Designing a nanobody against the ribosome assembly protein YhbY

An arginine near the end of a helix, with glutamates for neighbours, marks this site on the RNA-binding protein YhbY. Nearby lie a hydrophobic patch on another helix, a proline-containing loop and the protein's N-terminal tail.

Target sequence: MSNQSKPLGEAQKKHLKRLAHHRRPIVQTGANGLTEAVLAEIERGLNDHELIKTRIVAGDREERSNMIAEICERTGATLVQRIGHVAVLYRPHPEKPRIELPGPGHSRRALAS

Starting nanobody sequence: DVQLVESGGGLVQPGGSLRLSCAASGRISRDYTLGWFRQAPGKEREFIGAIRWYYGITYYAVSEKGRFTISRDNSKNTLYLQMNSLRPEDTAVYYCAAKNFLRRPDDPSGVDYWGQGTLVTVSS

All structures here are predicted, and each verdict on binding is computed from them rather than measured. Residues are numbered sequentially along each chain, not by an antibody scheme.

At the start, the binder's CDR2 loop reaches target Glu43, Asn47, Glu73, Gly76 and the loop from Arg91 to Pro94. Its CDR3 loop covers target Leu39 and Ala40, meets Arg74, and forms salt bridges with Glu36 and Glu70. Every substitution is made in the binder, and each trial is compared with the template, meaning the best design so far.

1. Q: What happens on changing tyrosine 59 to asparagine and leucine 102 to aspartate? A: The modelled interface deteriorates. In the template, Tyr59 rests against target Glu73, while Leu102 covers target Leu39 and Ala40 and hydrogen-bonds through its backbone to Arg74. The variant cannot be placed reliably. A carboxylate probably suits that hydrophobic patch poorly, though losing the tyrosine ring may also matter.

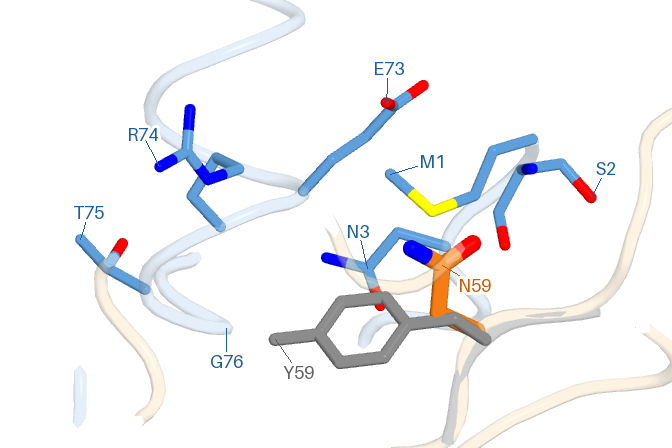
Tyrosine 59 to asparagine is overlaid on the template's pose near target Glu73 and Arg74, with the old side chain gray, the new one orange and target residues blue. Each close-up shows one of several predicted models, with close polar atoms joined by dashes; only those that persist from model to model count as bonds in the text.

2. Q: How does the design fare with arginine 52 to glycine and proline 105 to alanine? A: The pair is predicted to diminish binding. Arg52 in CDR2 forms a salt bridge with target Glu43, whereas Pro105 in CDR3 only grazes target Arg74. No dependable pose emerges. The missing charge pair is a plausible cause, but both substitutions could also loosen their loops.

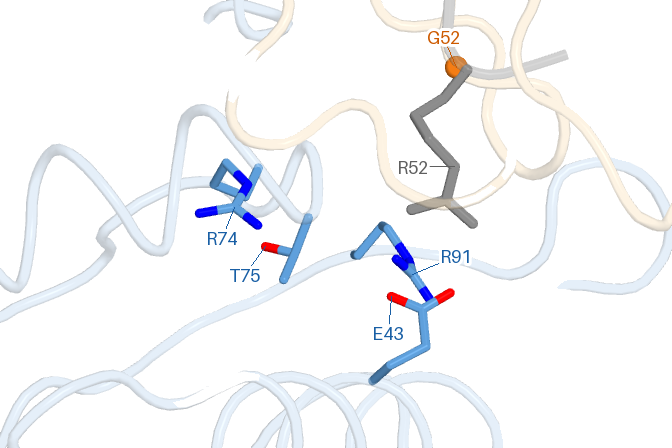
Arginine 52 to glycine is overlaid on the template's pose beside target Glu43, Arg74, Thr75 and Arg91.

3. Q: What follows from arginine 30 to aspartate, aspartate 106 to serine and aspartate 112 to glutamate? A: The modelled interface deteriorates, and the binder's placement becomes uncertain. Arg30 in CDR1 only brushes target Asn47, and neither CDR3 aspartate has a lasting target contact. These sparse contacts do not explain the result.

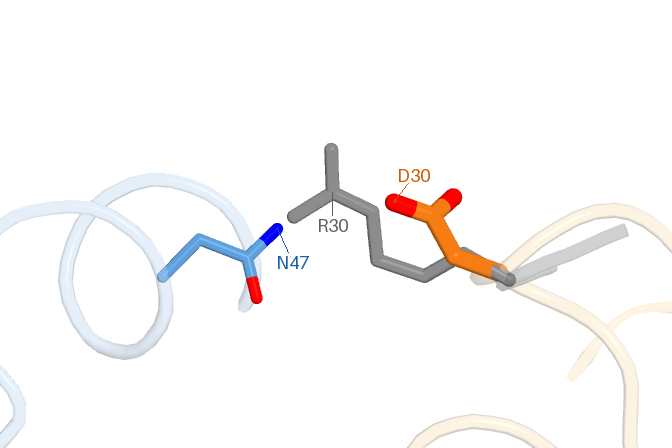
Arginine 30 to aspartate is shown with target Asn47.

4. Q: What does arginine 103 to phenylalanine do? A: It is predicted to diminish binding. Arg103 in CDR3 pairs with target Glu36, and an uncharged ring cannot replace that salt bridge. The variant has no trustworthy pose, suggesting that this acidic edge of the site prefers a positive, polar partner.

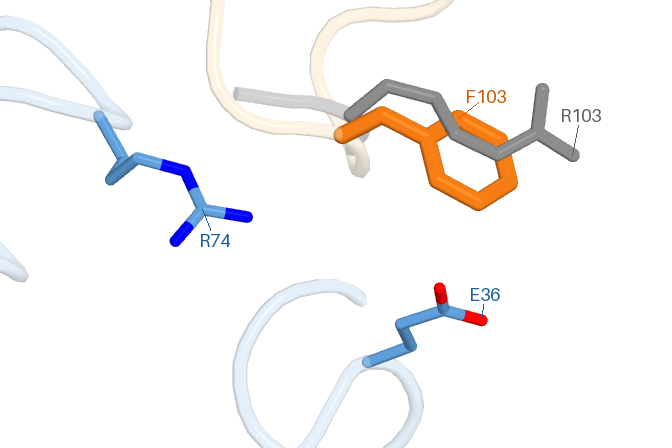
Arginine 103 to phenylalanine appears beside target Glu36 and Arg74.

5. Q: And leucine 102 to phenylalanine? A: The modelled interface deteriorates. Leucine fits against target Leu39 and Ala40, but with phenylalanine no clear binding arrangement is found. Hydrophobicity alone seems insufficient here: the larger, flatter side chain may crowd the patch or displace the backbone that bonds to target Arg74.

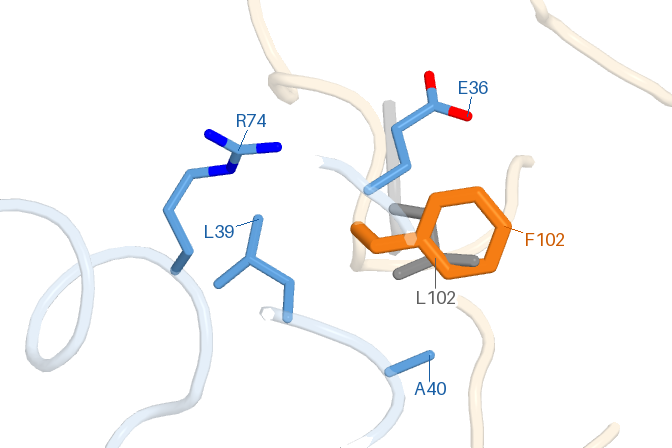
Leucine 102 to phenylalanine is drawn among target Glu36, Leu39, Ala40 and Arg74.

6. Q: What is the effect of threonine 58 to histidine? A: Predicted binding is about the same, so the template stays. Thr58 in CDR2 skims target Ser2 and Asn3. Histidine adds a faint touch on Gln4, and binder Tyr59 settles against target Met1. These additions along the tail appear to count for little.

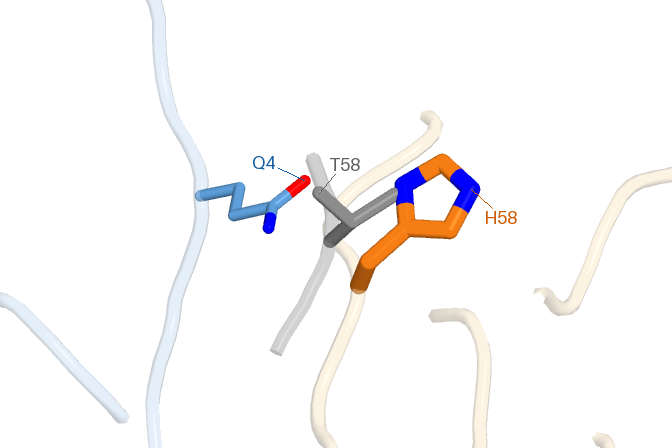
Threonine 58 to histidine is shown next to target Gln4.

7. Q: What comes of aspartate 31 to serine with proline 105 to tyrosine? A: Together they are predicted to diminish binding. Asp31 in CDR1 has no persistent target partner, and Pro105 lies at the fringe of target Arg74. The variant's position is unresolved. Trading a rigid proline for a bulky ring might reshape CDR3, but the contacts do not settle the cause.

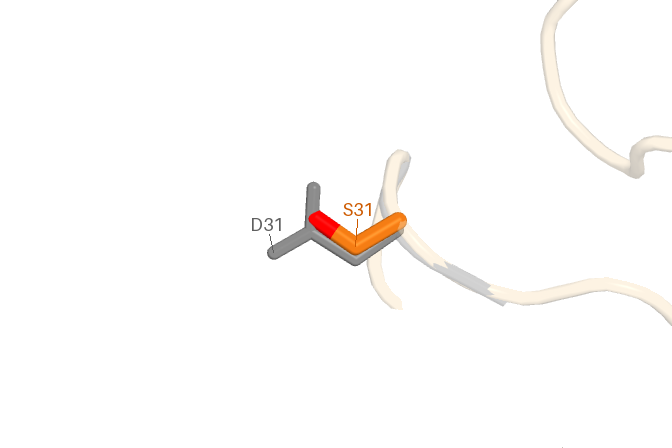
Aspartate 31 to serine is overlaid on the template's pose, with no target residue close enough to draw.

8. Q: How does tyrosine 55 to histidine fare? A: The modelled interface improves, and this variant becomes the template. Like tyrosine, histidine at this CDR2 position hydrogen-bonds to target Asn47 and Arg91 and lies against Arg91 and Pro94. Binder Tyr59 also gains contact with target Met1, although that brings no benefit in trial 6. The smaller polar ring may let the loop settle better, but its own contacts show no difference.

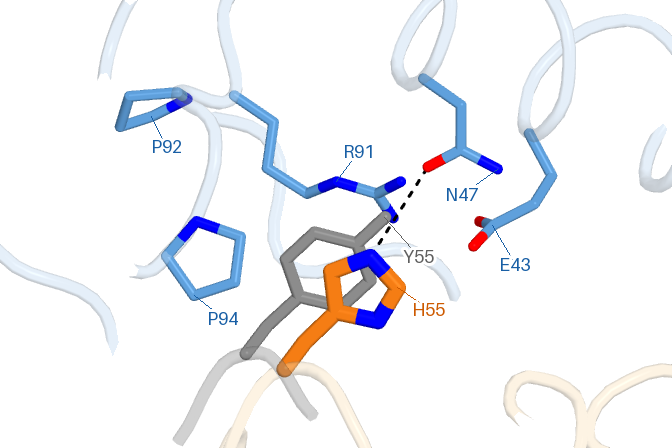
Tyrosine 55 to histidine is seen with target Asn47, Arg91 and Pro94.

9. Q: What results from histidine 55 to tyrosine, isoleucine 57 to glutamine and threonine 58 to serine? A: The set is predicted to boost binding, and all three carry forward. Tyr55 keeps histidine's contacts, and Gln57 reaches target Ser5 as well as Gly76. Ser58 gives up the backbone hydrogen bond that the template's Thr58 makes with target Gln4. Binder Arg52 gains a hydrogen bond to the backbone of target Arg74, while binder Tyr59 loses its bonds to the backbone of Glu73 and Arg74. Since position 55 returns to its starting residue, the advance over the start belongs to Gln57 and Ser58 jointly.

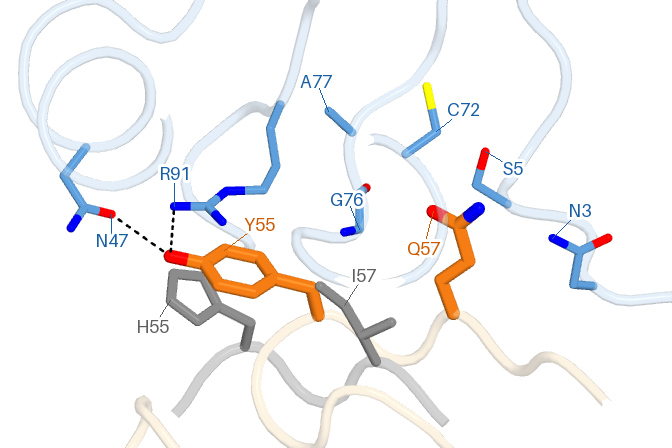
Histidine 55 to tyrosine and isoleucine 57 to glutamine are shown with target Ser5, Asn47, Gly76 and Arg91.

10. Q: What about threonine 33 to valine, arginine 104 to lysine and aspartate 106 to serine? A: The modelled interface deteriorates. Arg104 in CDR3 forms a salt bridge with target Glu70 while lying near the like-charged Arg74. Lys104 loses the bridge and only grazes Arg74. Binder positions 33 and 106 have no stable target contact before or after, but could still contribute indirectly.

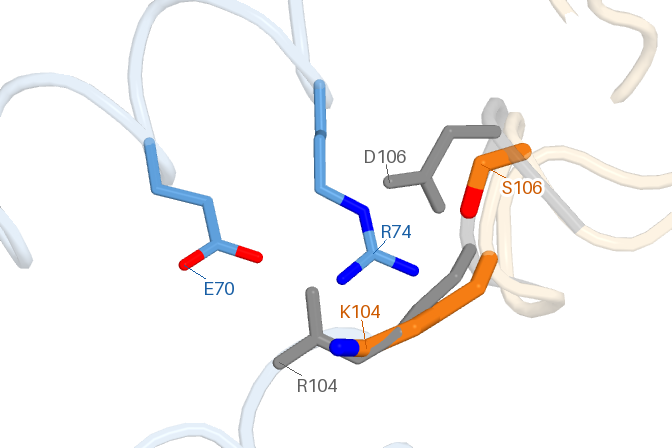
Arginine 104 to lysine and aspartate 106 to serine are drawn with target Glu70 and Arg74.

11. Q: What does threonine 33 to valine do alone? A: This substitution is predicted to diminish binding. Neither residue at this CDR1 position holds a contact with the target, so the interface offers no explanation. Valine has a methyl where threonine has a hydroxyl, which may help organize the binder's own loops.

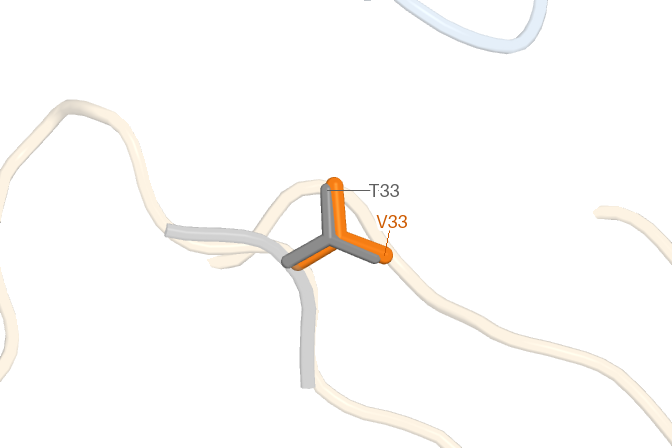
Threonine 33 to valine is shown with no target residue near enough to draw.

12. Q: What happens with tyrosine 54 to threonine, tyrosine 55 to asparagine and tyrosine 59 to proline? A: The modelled interface deteriorates sharply, leaving no reliable pose. In the template, Tyr54 hydrogen-bonds to target His93, Tyr55 bonds to target Asn47 and Arg91, and both rings lean on Pro94. Tyr59 lies against target Asn3 and Glu73. Smaller residues probably cannot replace so much aromatic surface, and proline may also distort the backbone.

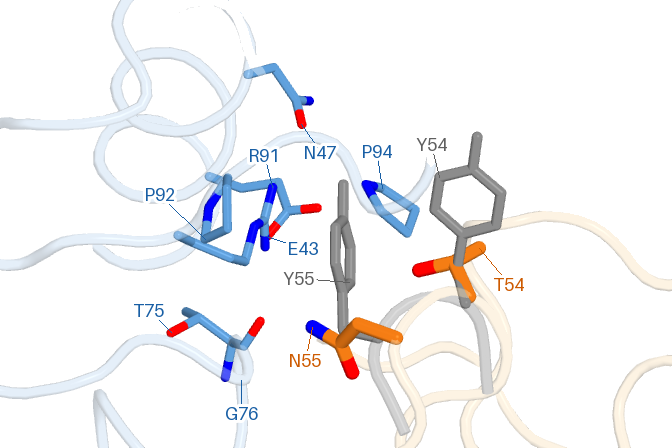
Tyrosine 54 to threonine and tyrosine 55 to asparagine are overlaid on the template's pose near target Asn47, Arg91 and Pro94.

13. Q: How do threonine 33 to valine and arginine 104 to lysine fare as a pair? A: They are predicted to diminish binding. This time Lys104 keeps the salt bridge with target Glu70 and avoids the nearby charge of Arg74, while Val33 still has no regular target contact. Because valine is unfavorable alone, the loss need not come from lysine.

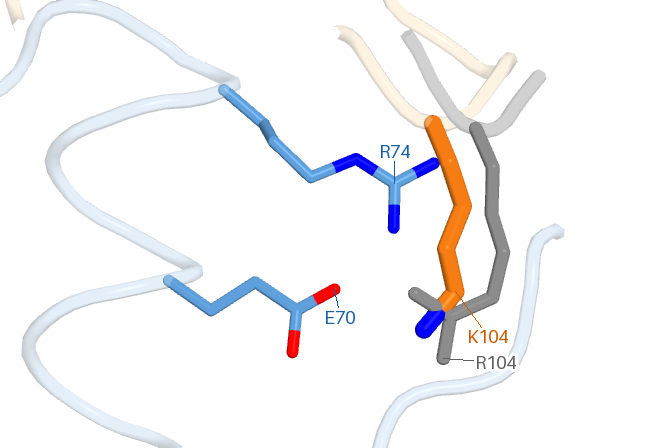
Arginine 104 to lysine appears with target Glu70 and Arg74.

14. Q: How do isoleucine 51 to threonine and arginine 104 to lysine fare as a pair? A: The modelled interface improves, and both enter the template. Position 51 in CDR2 has no steady hold on the target with either residue, and Lys104 loses the bridge to target Glu70 while remaining near Arg74. The pose shifts, however. Binder Arg52 now rests on target Thr75, binder Tyr55 meets target Gly76, and the backbone of binder Gly56 bonds to target Ser5. In exchange, Tyr54 and Tyr55 lose their hydrogen bonds to target His93, Asn47 and Arg91. This reseating of CDR2 may explain the gain, but neither substitution can be credited alone.

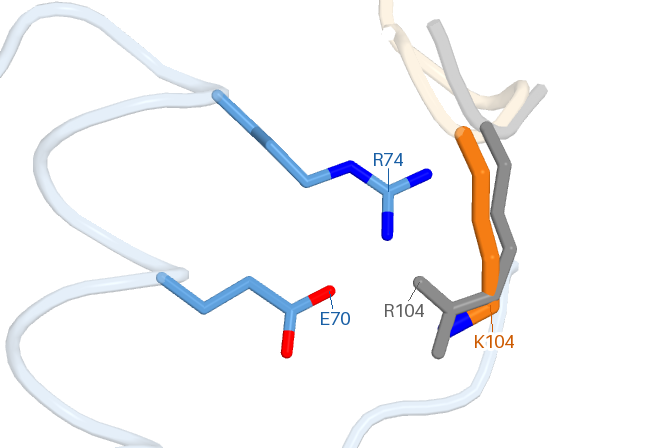
Arginine 104 to lysine is shown beside target Glu70 and Arg74.

15. Q: What follows from arginine 52 to histidine and glycine 110 to glutamate? A: They are predicted to diminish binding greatly. Despite the nearby positive charge of target Arg91, binder Arg52 bridges to Glu43, bonds to the backbone of Arg74 and Thr75, and lies against Thr75 and Gly76. Histidine, shorter and mostly neutral, is unlikely to do all this, and the variant finds no convincing pose. Gly110 in CDR3 has no lasting target contact.

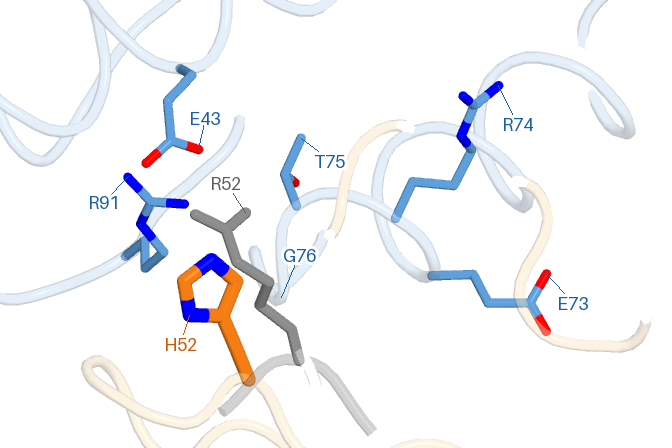
Arginine 52 to histidine is drawn among target Glu43, Arg74, Thr75, Gly76 and Arg91.

16. Q: What if arginine 52 to histidine comes with arginine 30 to serine? A: Again the modelled interface deteriorates severely, and the binder cannot be placed with confidence. Arg30 only skims target Asn47, His93 and Pro94. The loss of Arg52's network, shared with trial 15, is the likeliest cause, although this substitution is never tested alone.

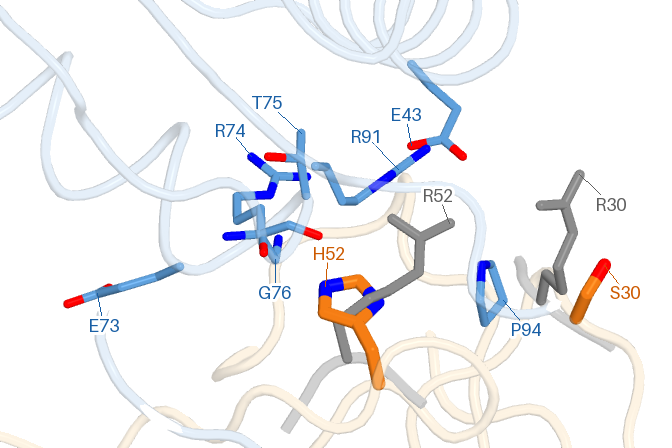
Arginine 52 to histidine and arginine 30 to serine are shown with target Glu43, Arg74, Arg91 and Pro94.

17. Q: What is the effect of glutamine 57 to isoleucine and serine 58 to threonine? A: Restoring these starting residues is predicted to diminish binding markedly. Gln57 only brushes target Ser5 and Pro7, as Ser58 does target Gln4. Ile57 rests on target Gly76 and Thr58 grazes target Ser2 and Asn3, but the backbone hydrogen bond between binder Gly56 and target Gly76 disappears. Both incoming side chains branch near the backbone, which may hinder the loop shape that this bond requires.

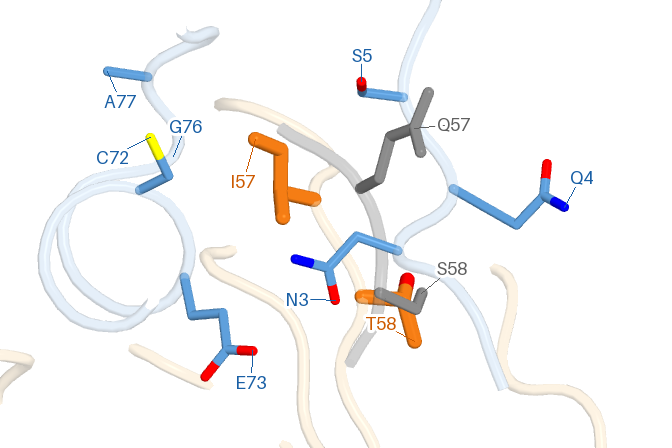
Glutamine 57 to isoleucine and serine 58 to threonine appear with target Asn3, Gln4, Ser5 and Gly76.

18. Q: What comes of glycine 56 to tyrosine and proline 105 to glutamine? A: The modelled interface deteriorates greatly. Tyr56 keeps the backbone bond to target Ser5 and lies against Asn3, Ser5 and Pro94, but loses the bond to Gly76. Binder Tyr55 also leaves Gly76, regaining hydrogen bonds to target Asn47 and Arg91. Gln105 only grazes target Arg74, where proline sits snugly. The added contacts apparently cannot repay the looser fit at Gly76 and Arg74, though either substitution could be responsible.

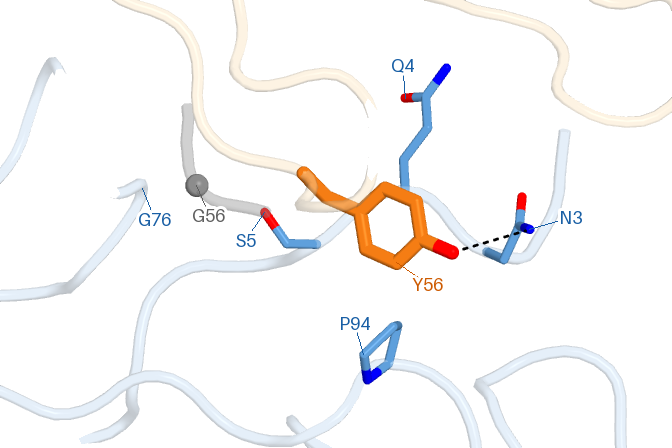
Glycine 56 to tyrosine is drawn with target Asn3, Ser5, Gly76 and Pro94.

The best design is the template from trial 14. It differs from the start by isoleucine 51 to threonine, isoleucine 57 to glutamine, threonine 58 to serine and arginine 104 to lysine. Its interface is confidently modelled and is predicted to be far better than the starting one.

Final nanobody sequence: DVQLVESGGGLVQPGGSLRLSCAASGRISRDYTLGWFRQAPGKEREFIGATRWYYGQSYYAVSEKGRFTISRDNSKNTLYLQMNSLRPEDTAVYYCAAKNFLRKPDDPSGVDYWGQGTLVTVSS

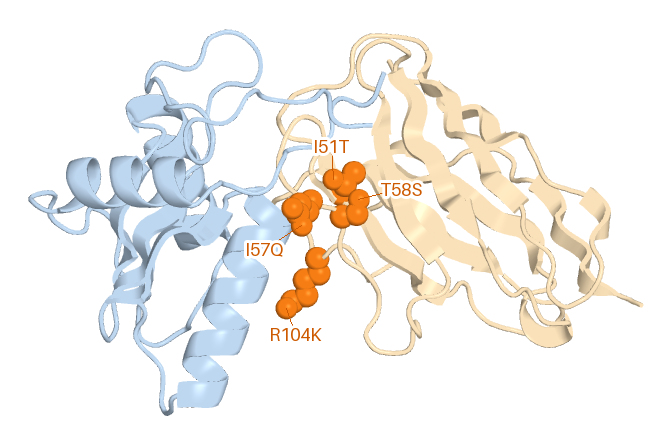
The whole final complex shows the target in pale blue and the binder in pale orange, with side chains that differ from the start as orange spheres.

The predictions favor a binder whose CDR2 sits close against target Arg74, Thr75 and Gly76. That calls for arginine at binder position 52, reaching both this backbone and target Glu43, and glycine at 56, bonding to target Ser5 and Gly76. Glutamine and serine are the preferred pair at 57 and 58. Aromatic rings at 54 and 55 cover target Pro94, with histidine also favorable at 55 in an earlier template, and binder Tyr59 covers target Glu73. Framework Arg72 and Asn74 of the binder rest on the target's tail.

In CDR3, the predictions favor Phe101 and Leu102 over the patch around target Leu39, and Arg103 and Pro105 beside target Arg74. A salt bridge from position 104 to target Glu70 appears dispensable when Lys104 comes with Thr51. The predictions disfavor phenylalanine at 102 or 103 and valine at 33, along with combinations that shorten Arg52, strip the CDR2 rings or break the backbone bond between binder Gly56 and target Gly76.